Nanobody variants against the transcriptional regulator SinR

The target is SinR, an HTH-type transcriptional regulator from Planctomycetia; the sequence shown may be a single domain of it. The binder is a nanobody, and both chains are numbered sequentially from their first residue.

Target sequence: MEKTEEHSDFCERVKARRQELGLTQVEMAERLGLTQSTYASIERGRYEPGLNQIYRVAAALETNIHELLPVAVKSEF

Starting binder sequence: QVQLVESGGGLVQAGGSLRLSCAASGFILSNDRFHWYRQAPGKEREWVAAILAGGSSTHYADSVKGRFTISRDNAKNTVYLQMNSLKPEDTAVYYCNVRRLLDDTSAIDYWGQGTQVTVSS

Computed backbone of the complex, before any changes:
């Protein structure tokens, strides 16, 4: 499975979860301390997220990273 | 054009139960969400629970998970909040809300008038 396909799945799951919670992108950006345009770029897949960003997004969506990724990612180092 | 009327609030002893109702009128879309919020005196309003109007997806705040259950009756266009094992800290005005996303950046909120829940020790 290519890295780009997993990134696309993440973005789709993030958007779906945001909509499931009834949140606008403005409200998500506020939770993350970002501008709306920066958050929108994350949702569109403009930039590949780092682990820190994935973790912060999951927290803002009131979920864990396992729900946003197609394969479970353990938080162990 | 959505109107919401809450009912079922009252005074109850700690450990007791109440069921709140929210009767909705107007056009409810499948992607709309019903929410319960609450606001205690001197505190900011806090989200409690949500249910998708067109499905059975439910979500709860950690402070109420396992004690409160949100549900809906499609035939009556009514949403319920079953509150069990009530604690004094659950004392608040409870509001029903319908949230309608218009697009990724904007939404409309419809609010009820609220119903008082008082939990005595």
């Amino acid at each position: 499975m290519e890295k780009t396909e997993e990134h696309s799945d993440f973005c789709e799951r993030v958007k779906a979860r945001r909509q499931e919670l009834g949140l606008t992108q403005v409200e998500m950006a506020e939770r993350l301390g970002l501008t709306q345009s920066t958050y929108a770029s994350i949702e569109r897949g403009r930039y590949e997220p780092g682990l820190n960003q994935i973790y912060r997004v999951a927290a803002a969506l009131e979920t864990n990273i396992h729900e946003l990724l197609p394969v479970a990612v353990k938080s162990e180092f | 054009q959505v109107q919401l009327v809450e009912s079922g609030g009252g005074l109850v002893q700690a450990g007791g139960s109440l069921r709140l109702s929210c009767a909705a009128s107007g056009f409810i879309l499948s992607n709309d969400r019903f929410h319960w919020y609450r606001q205690a005196p001197g505190k900011e309003r806090e989200w409690v629970a949500a249910i998708l109007a067109g499905g059975s997806s439910t979500h709860y705040a950690d402070s109420v998970k396992g004690r409160f259950t949100i549900s809906r009756d499609n035939a009556k266009n009514t949403v319920y909040l079953q509150m069990n094992s009530l604690k004094p800290e659950d004392t608040a005005v409870y509001y029903c809300n319908v949230r309608r996303l218009l697009d990724d950046t904007s939404a409309i909120d419809y609010w009820g008038q609220g119903t008082q829940v008082t939990v005595s020790s």

The structures and binding outcomes described here are all computed from predicted interfaces, and none has been measured in the laboratory.

1. L101R and S106A, both in CDR3 of the binder, are together expected to lower affinity for the target by a wide margin. In the starting design, the binder's Leu101 packs against Gln19 and Gly22 of the target, while Ser106 makes only slight contact with Thr24. The model finds no reliable placement for the double variant, so its new contacts cannot be read. Putting a charged arginine where a nonpolar leucine was packed may be part of the problem, but the pair does not show which substitution matters. The starting design remains the working design.

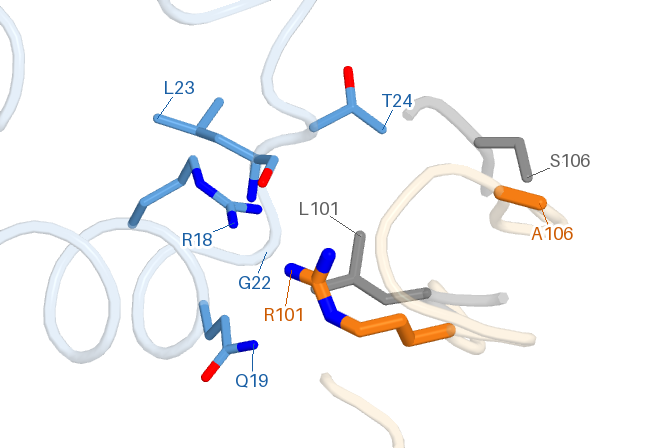
Close-up of L101R and S106A, with the variant laid onto the earlier design's pose: old side chains gray, new ones orange, and target residues Arg18, Gln19, Gly22, Leu23 and Thr24 blue. Dashes in these pictures mark polar contacts in a single prediction; the text goes by what most predictions agree on, which may be fewer bonds.

2. All told, the variant with S57D in CDR2 and D104Y in CDR3 is predicted to bind the target far more weakly. Before the change, the binder's Ser57 hydrogen-bonds to the target's Glu20. Its Asp104 forms salt bridges with Lys15 and Arg18, packs on Gln25 and shares a backbone-to-backbone hydrogen bond with it, and also lies near Glu43, which carries the same charge. The variant has no dependable modelled pose. Tyrosine is bulkier than aspartate and cannot replace its negative charge, a plausible source of trouble, though S57D changed at the same time. The working design stays as it was.

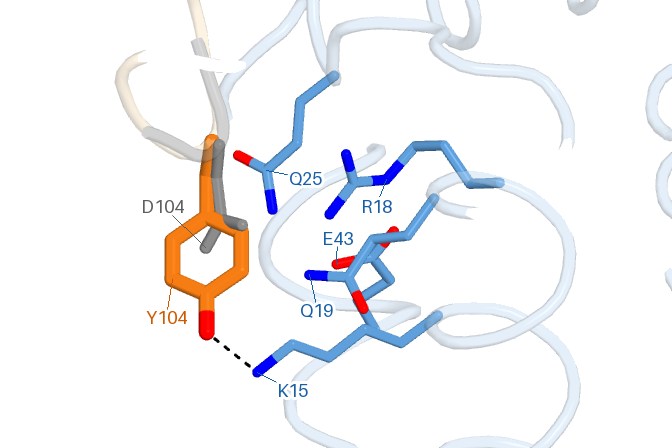
Close-up of D104Y, with target residues Lys15, Arg18, Gln19, Gln25 and Glu43.

3. Regarding the target, the R33V variant, changed in CDR1, is predicted to be a better binder than the working design. The side chain of Arg33 hydrogen-bonds to the backbone of the target's Glu20 and packs on Glu20 and Leu21. Val33 gives up that hydrogen bond but packs on Glu20, Leu21 and Gly22. Elsewhere in the binder, Ser57 now also packs on Glu20, and Leu101 reaches Thr24. A small nonpolar side chain probably suits the surface around Leu21 better than a long charged one. R33V is carried forward into the working design.

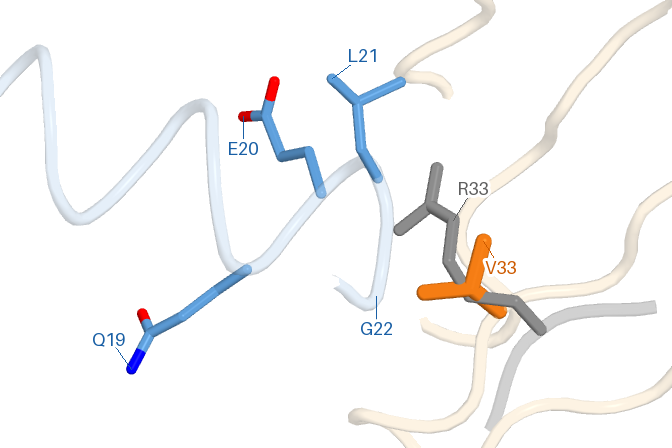
Close-up of R33V, with target residues Gln19, Glu20, Leu21 and Gly22.

4. Due to D104N in CDR3, the predicted interaction is essentially undisturbed. In the current working design, the binder's Asp104 pairs with the target's Arg18. Asn104 loses that salt bridge but keeps both the packing on Gln25 and the backbone-to-backbone hydrogen bond with it. The binder's Arg99 also loses a side-chain hydrogen bond to the backbone of Gly22. Removing the negative charge also removes the like-charge proximity to the target's Glu43, which may offset some of the loss. The substitution is not carried forward.

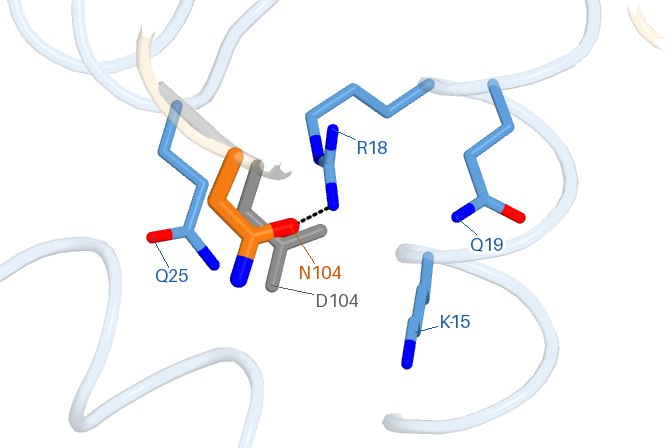
Close-up of D104N, with target residues Lys15, Arg18, Gln19 and Gln25.

5. With S57K and H59W in place, both in CDR2, the binder appears, by prediction, to underperform the working design badly. Lys57 exchanges serine's hydrogen bond to the target's Glu20 for a salt bridge with the same residue. Trp59 still packs on Arg17, Glu20 and Leu21, but lacks the hydrogen bonds His59 made to Arg17 and Glu20. The binder's Val33 and Trp47 also lose packing, on Glu20 and Leu21 respectively. Tryptophan's bulk may disturb these neighbors, but the two substitutions cannot be separated here. The working design is unchanged.

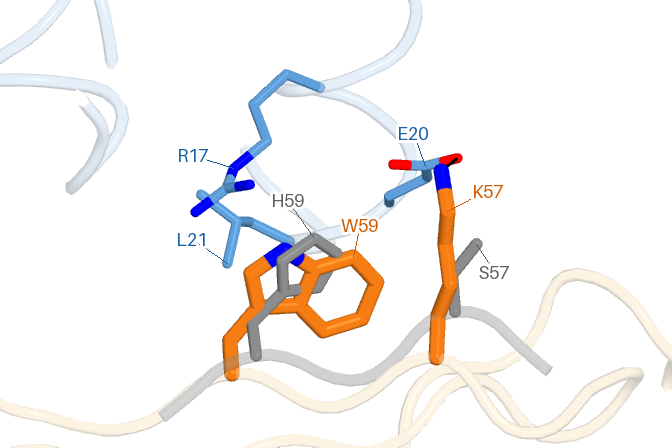
Close-up of H59W and S57K, with target residues Arg17, Glu20 and Leu21.

6. D104E in the binder's CDR3 is expected to leave affinity for the target about where it was. Glu104 keeps the salt bridge with the target's Arg18 and adds one with Lys15. The packing and backbone hydrogen bond at Gln25 persist, as does the nearness to like-charged Glu43. Glutamate has the same charge as aspartate on a slightly longer side chain, which probably explains why so little changes. Asp104 stays in the working design.

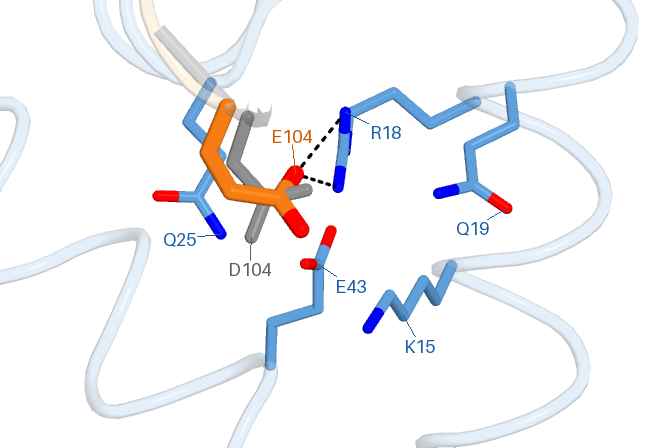
Close-up of D104E, with target residues Lys15, Arg18, Gln19, Gln25 and Glu43.

7. All told, the S57D variant, changed in CDR2, is predicted to bind the target no differently. Asp57 loses serine's hydrogen bond to the target's Glu20 and now sits near that like-charged residue, but it gains a salt bridge with Arg17. Around it, the binder's Leu52 picks up packing on Glu20 and Leu21, and His59 a hydrogen bond to Glu62, while Val33, His35 and Trp47 each lose a contact. The attraction to Arg17 may balance the repulsion from Glu20. Ser57 is retained.

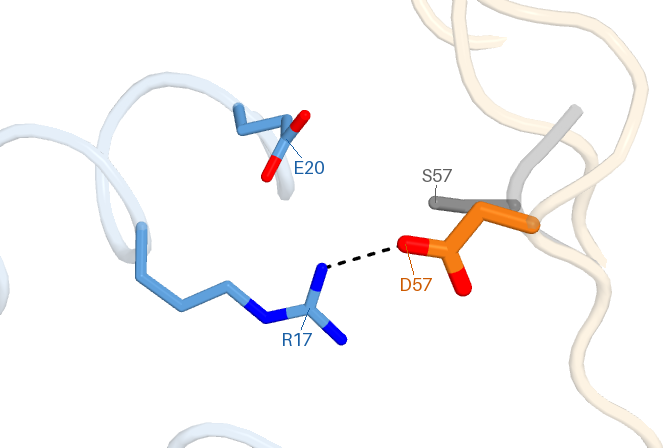
Close-up of S57D, with the old binder laid onto the new pose and target residues Arg17 and Glu20.

8. Regarding the target, the V33N variant, changed in CDR1, is predicted to be a worse binder than the working design. Val33 packs on the target's Glu20, Leu21 and Gly22; Asn33 instead makes a side-chain hydrogen bond to the backbone of Glu20. The binder's Asp104 gains a salt bridge with Lys15, but His35, Trp47 and Ser57 each lose a contact. Polar asparagine is probably a poorer partner for the nonpolar Leu21 than valine. Val33 stays.

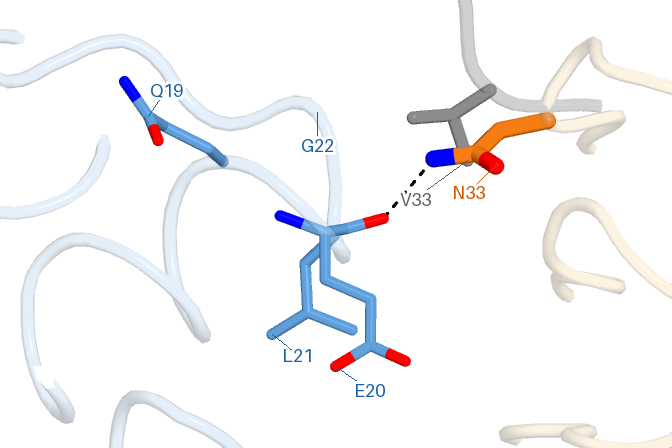
Close-up of V33N, with target residues Gln19, Glu20, Leu21 and Gly22.

9. Due to L101S in CDR3, the interaction is predicted to be undermined. The binder's Leu101 packs on Gln19, Gly22 and Thr24 of the target, whereas Ser101 holds no lasting contact with it. Serine is smaller and more polar, so it likely cannot fill the space that leucine covers. The working design keeps Leu101.

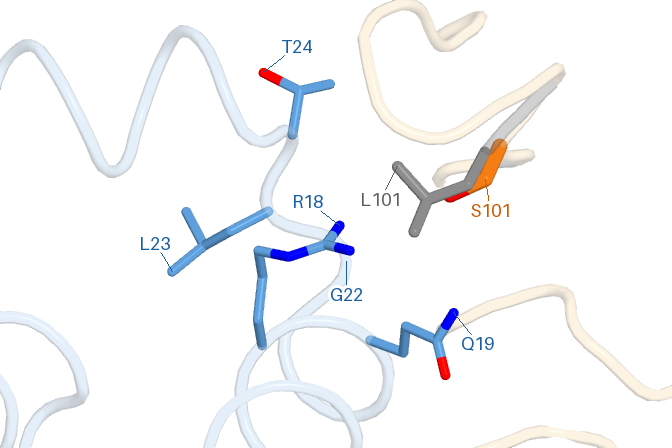
Close-up of L101S, with target residues Arg18, Gln19, Gly22, Leu23 and Thr24.

10. With L101I in place in CDR3, the binder appears, by prediction, to fall far short of the working design. The leucine being replaced packs on the target's Gln19, Gly22 and Thr24. For the isoleucine variant, the model gives no pose that can be trusted, so the contacts do not explain the result. The two side chains have the same number of atoms and are both nonpolar, which leaves the different branching as a possible, unproven cause. Leu101 remains.

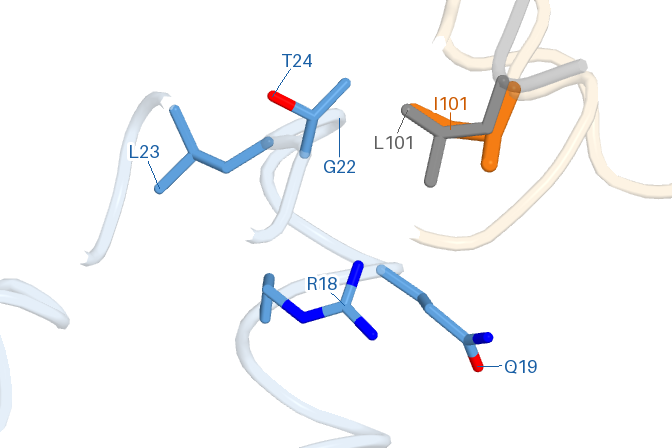
Close-up of L101I, with target residues Arg18, Gln19, Gly22, Leu23 and Thr24.

11. V33W in CDR1 and D104E in CDR3, made together in the binder, are expected to lower affinity for the target sharply. Val33 had packed on the target's Glu20, Leu21 and Gly22, and Asp104 had paired with Arg18 and held Gln25. Neither new side chain can be placed with confidence. Because D104E alone was predicted to be nearly neutral on this same working design, suspicion falls on the much larger tryptophan, although this pair cannot settle it. Neither substitution is kept.

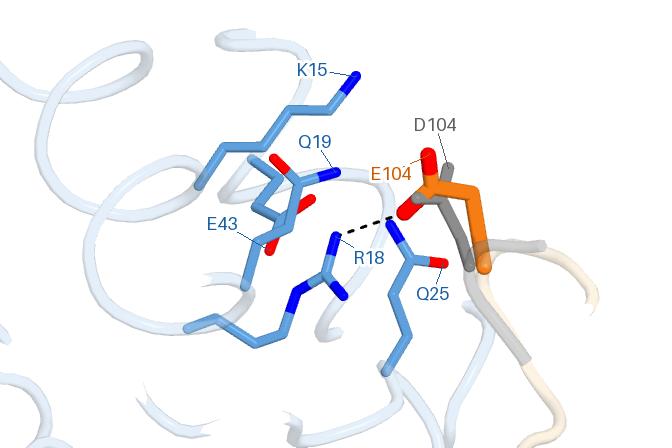
Close-up of D104E, with target residues Lys15, Arg18, Gln19, Gln25 and Glu43.

12. All told, the S57N variant, changed in CDR2, is predicted to bind the target about as well as the working design. Asn57 does what Ser57 did: it hydrogen-bonds to the target's Glu20 and packs on it. Both side chains are polar and uncharged, which probably makes the exchange easy. The working design keeps its serine.

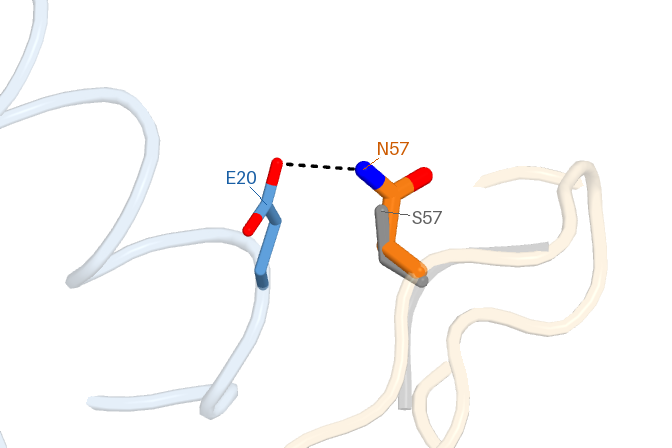
Close-up of S57N, with target residue Glu20.

13. Regarding the target, the V33W variant, changed in CDR1, is predicted to be a far worse binder than the working design. This isolates the tryptophan from the earlier pair and shows that it is enough to cause a large predicted loss by itself. Valine's packing on the target's Glu20, Leu21 and Gly22 has no readable replacement, since the modelled pose is unreliable. The likeliest reason is size: tryptophan is far bulkier than valine. Val33 stays.

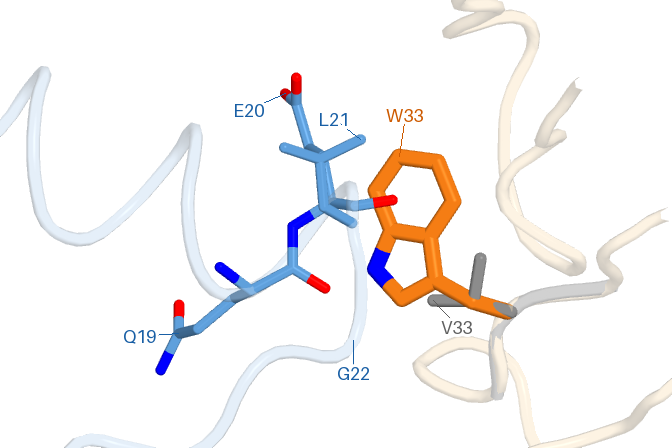
Close-up of V33W, with the variant laid onto the earlier design's pose and target residues Gln19, Glu20, Leu21 and Gly22.

14. Due to D104I in CDR3, the interaction is predicted to be severely undermined. The binder's Asp104 pairs with the target's Arg18 and holds Gln25 through packing and a backbone-to-backbone hydrogen bond. With Ile104 there is no trustworthy pose. Isoleucine is nonpolar and offers nothing to the charged residues nearby, whereas the polar asparagine was tolerated here. Asp104 is retained.

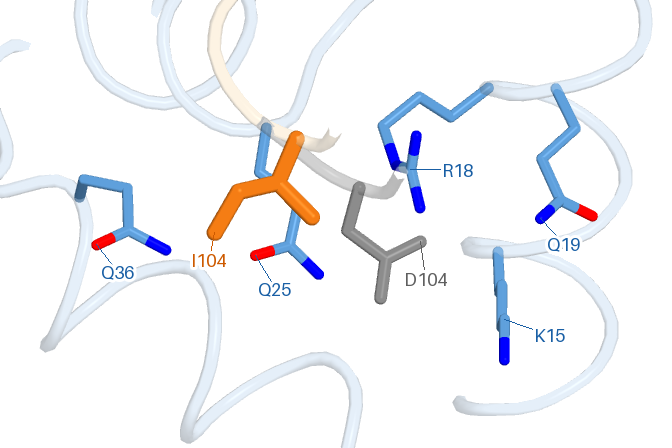
Close-up of D104I, with target residues Lys15, Arg18, Gln19, Gln25 and Gln36.

15. With H59R in CDR2 and T105I in CDR3 in place, the binder appears, by prediction, to outbind the working design. His59 had hydrogen-bonded to the target's Arg17 and Glu20 and packed on both, as well as on Leu21. Arg59 keeps only the Leu21 packing but forms a salt bridge with Glu62. Ile105 still packs on Gln36, though not on Val26 as Thr105 did. The binder's Leu52 gains packing on Glu20 and Leu101 on Leu23, while Val33 loses its packing on Glu20 and Leu21. The new opposite-charge pair with Glu62 may help, but the credit cannot be divided between the two substitutions. Both enter the working design.

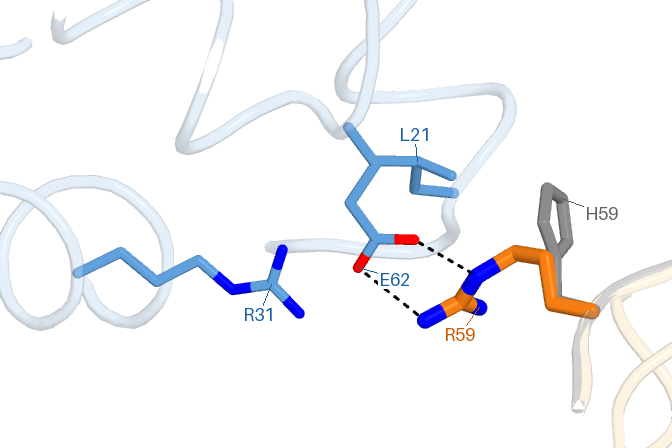
Close-up of H59R, with the old binder laid onto the new pose and target residues Leu21, Arg31 and Glu62.

16. R99I in the binder's CDR3 is expected to lower affinity for the target greatly. Arg99 forms a salt bridge with the target's Glu27. Isoleucine carries no charge and cannot make that pair, which is the probable reason for the loss, although the variant's pose is too uncertain to show what replaces it. Arg99 stays.

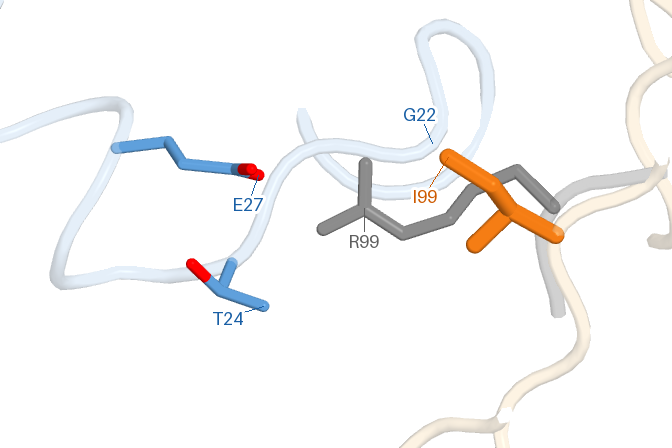
Close-up of R99I, with the variant laid onto the earlier design's pose and target residues Gly22, Thr24 and Glu27.

17. All told, the S106N variant, changed in CDR3, is predicted to bind the target more strongly. Residue 106 itself explains little, because asparagine, like serine before it, only grazes the target's Thr24. The visible gains are in the binder's CDR2: Leu52 now packs on Leu21, and Ala53 packs on Glu20 and shares a backbone-to-backbone hydrogen bond with it. How a change at 106 would bring this about is not clear from the contacts. S106N joins the working design.

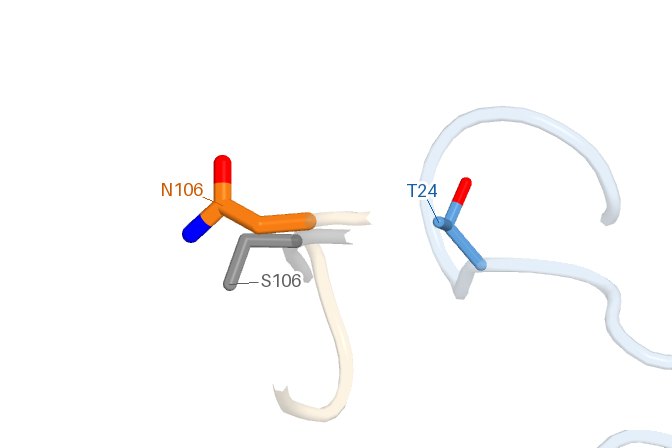
Close-up of S106N, with target residue Thr24.

18. Regarding the target, the D104R variant, changed in CDR3, is predicted to be a far worse binder than the working design. Arg104 keeps the packing and backbone hydrogen bond at the target's Gln25 but loses the salt bridge with Arg18. The binder's Ser57 gains a hydrogen bond to Glu20, while Leu52 loses its packing on Leu21 and Ala53 both of its contacts with Glu20. Reversing the charge next to the target's basic Lys15 and Arg18 likely turns attraction into repulsion. Asp104 remains.

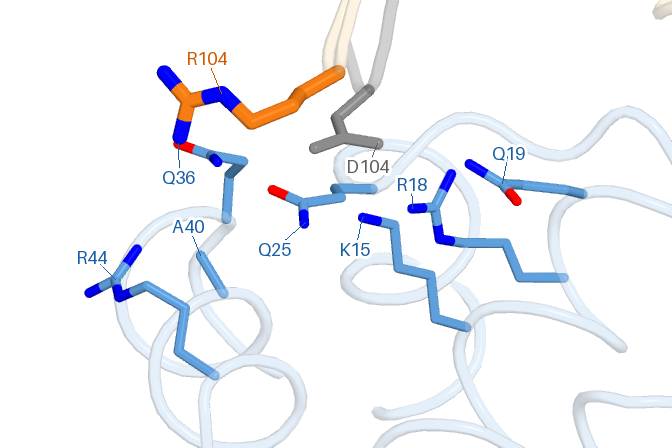
Close-up of D104R, with target residues Lys15, Arg18, Gln19, Gln25, Gln36, Ala40 and Arg44.

19. Due to L52Y in CDR2, the interaction is predicted to be heavily undermined. On paper the contacts look no poorer: Tyr52 still packs on the target's Glu20 and Leu21, as Leu52 did, and adds a hydrogen bond to Glu62. They therefore do not explain the loss. Tyrosine's larger, aromatic side chain may fit less comfortably, but that is only a guess. Leu52 is kept.

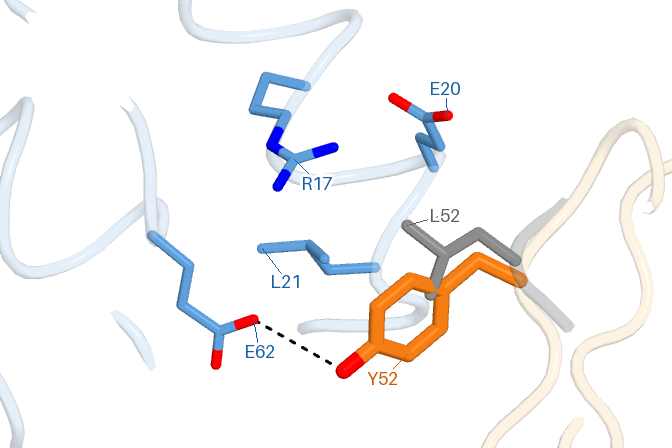
Close-up of L52Y, with target residues Arg17, Glu20, Leu21 and Glu62.

The best design overall is the working design that carries R33V, H59R, T105I and S106N. It is predicted to bind far more strongly than the starting design, and its modelled interface is a confident one.

Final binder sequence: QVQLVESGGGLVQAGGSLRLSCAASGFILSNDVFHWYRQAPGKEREWVAAILAGGSSTRYADSVKGRFTISRDNAKNTVYLQMNSLKPEDTAVYYCNVRRLLDDINAIDYWGQGTQVTVSS

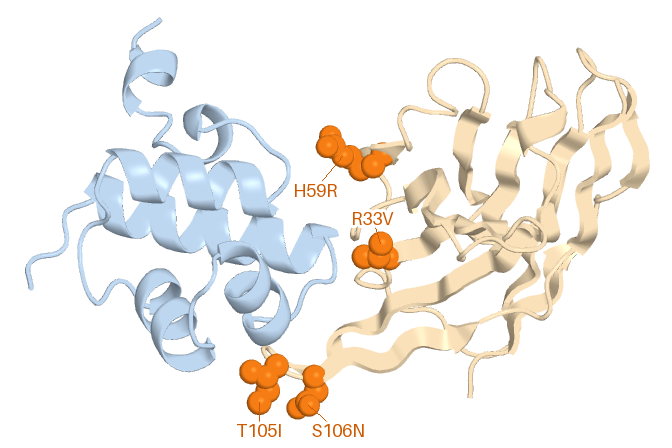
The whole final complex, with the target pale blue, the binder pale orange and the side chains that differ from the start shown as orange spheres.

What this target wants from a binder

The predictions favor a binder that matches the target's charges at the edges and packs modest nonpolar side chains between them. At position 104, keep a negative charge near the target's Lys15 and Arg18. Aspartate and glutamate serve about equally and asparagine is tolerated, but isoleucine and arginine are not; tyrosine fared badly too, though only alongside S57D. At 99, arginine pairs with Glu27, and losing its charge to isoleucine looks costly.

At 101, leucine packs along Gln19, Gly22, Leu23 and Thr24. Serine is too little, and even isoleucine fails, so being nonpolar is not sufficient. At 52, leucine on Glu20 and Leu21 is preferred to tyrosine. At 33, valine does better than arginine, asparagine or tryptophan, although those comparisons predate the later changes, after which valine touches the target less.

Position 57 is forgiving: serine, asparagine and aspartate come out alike, and lysine was tried only beside H59W. Arginine at 59, facing Glu62, and isoleucine at 105, packing on Val26 and Gln36, are favored as a pair, with their separate shares unknown. Asparagine at 106 is favored for reasons the contacts leave open. Above all, avoid positive charge at 104 and oversized side chains at 33, and do not assume that an added contact means a better binder.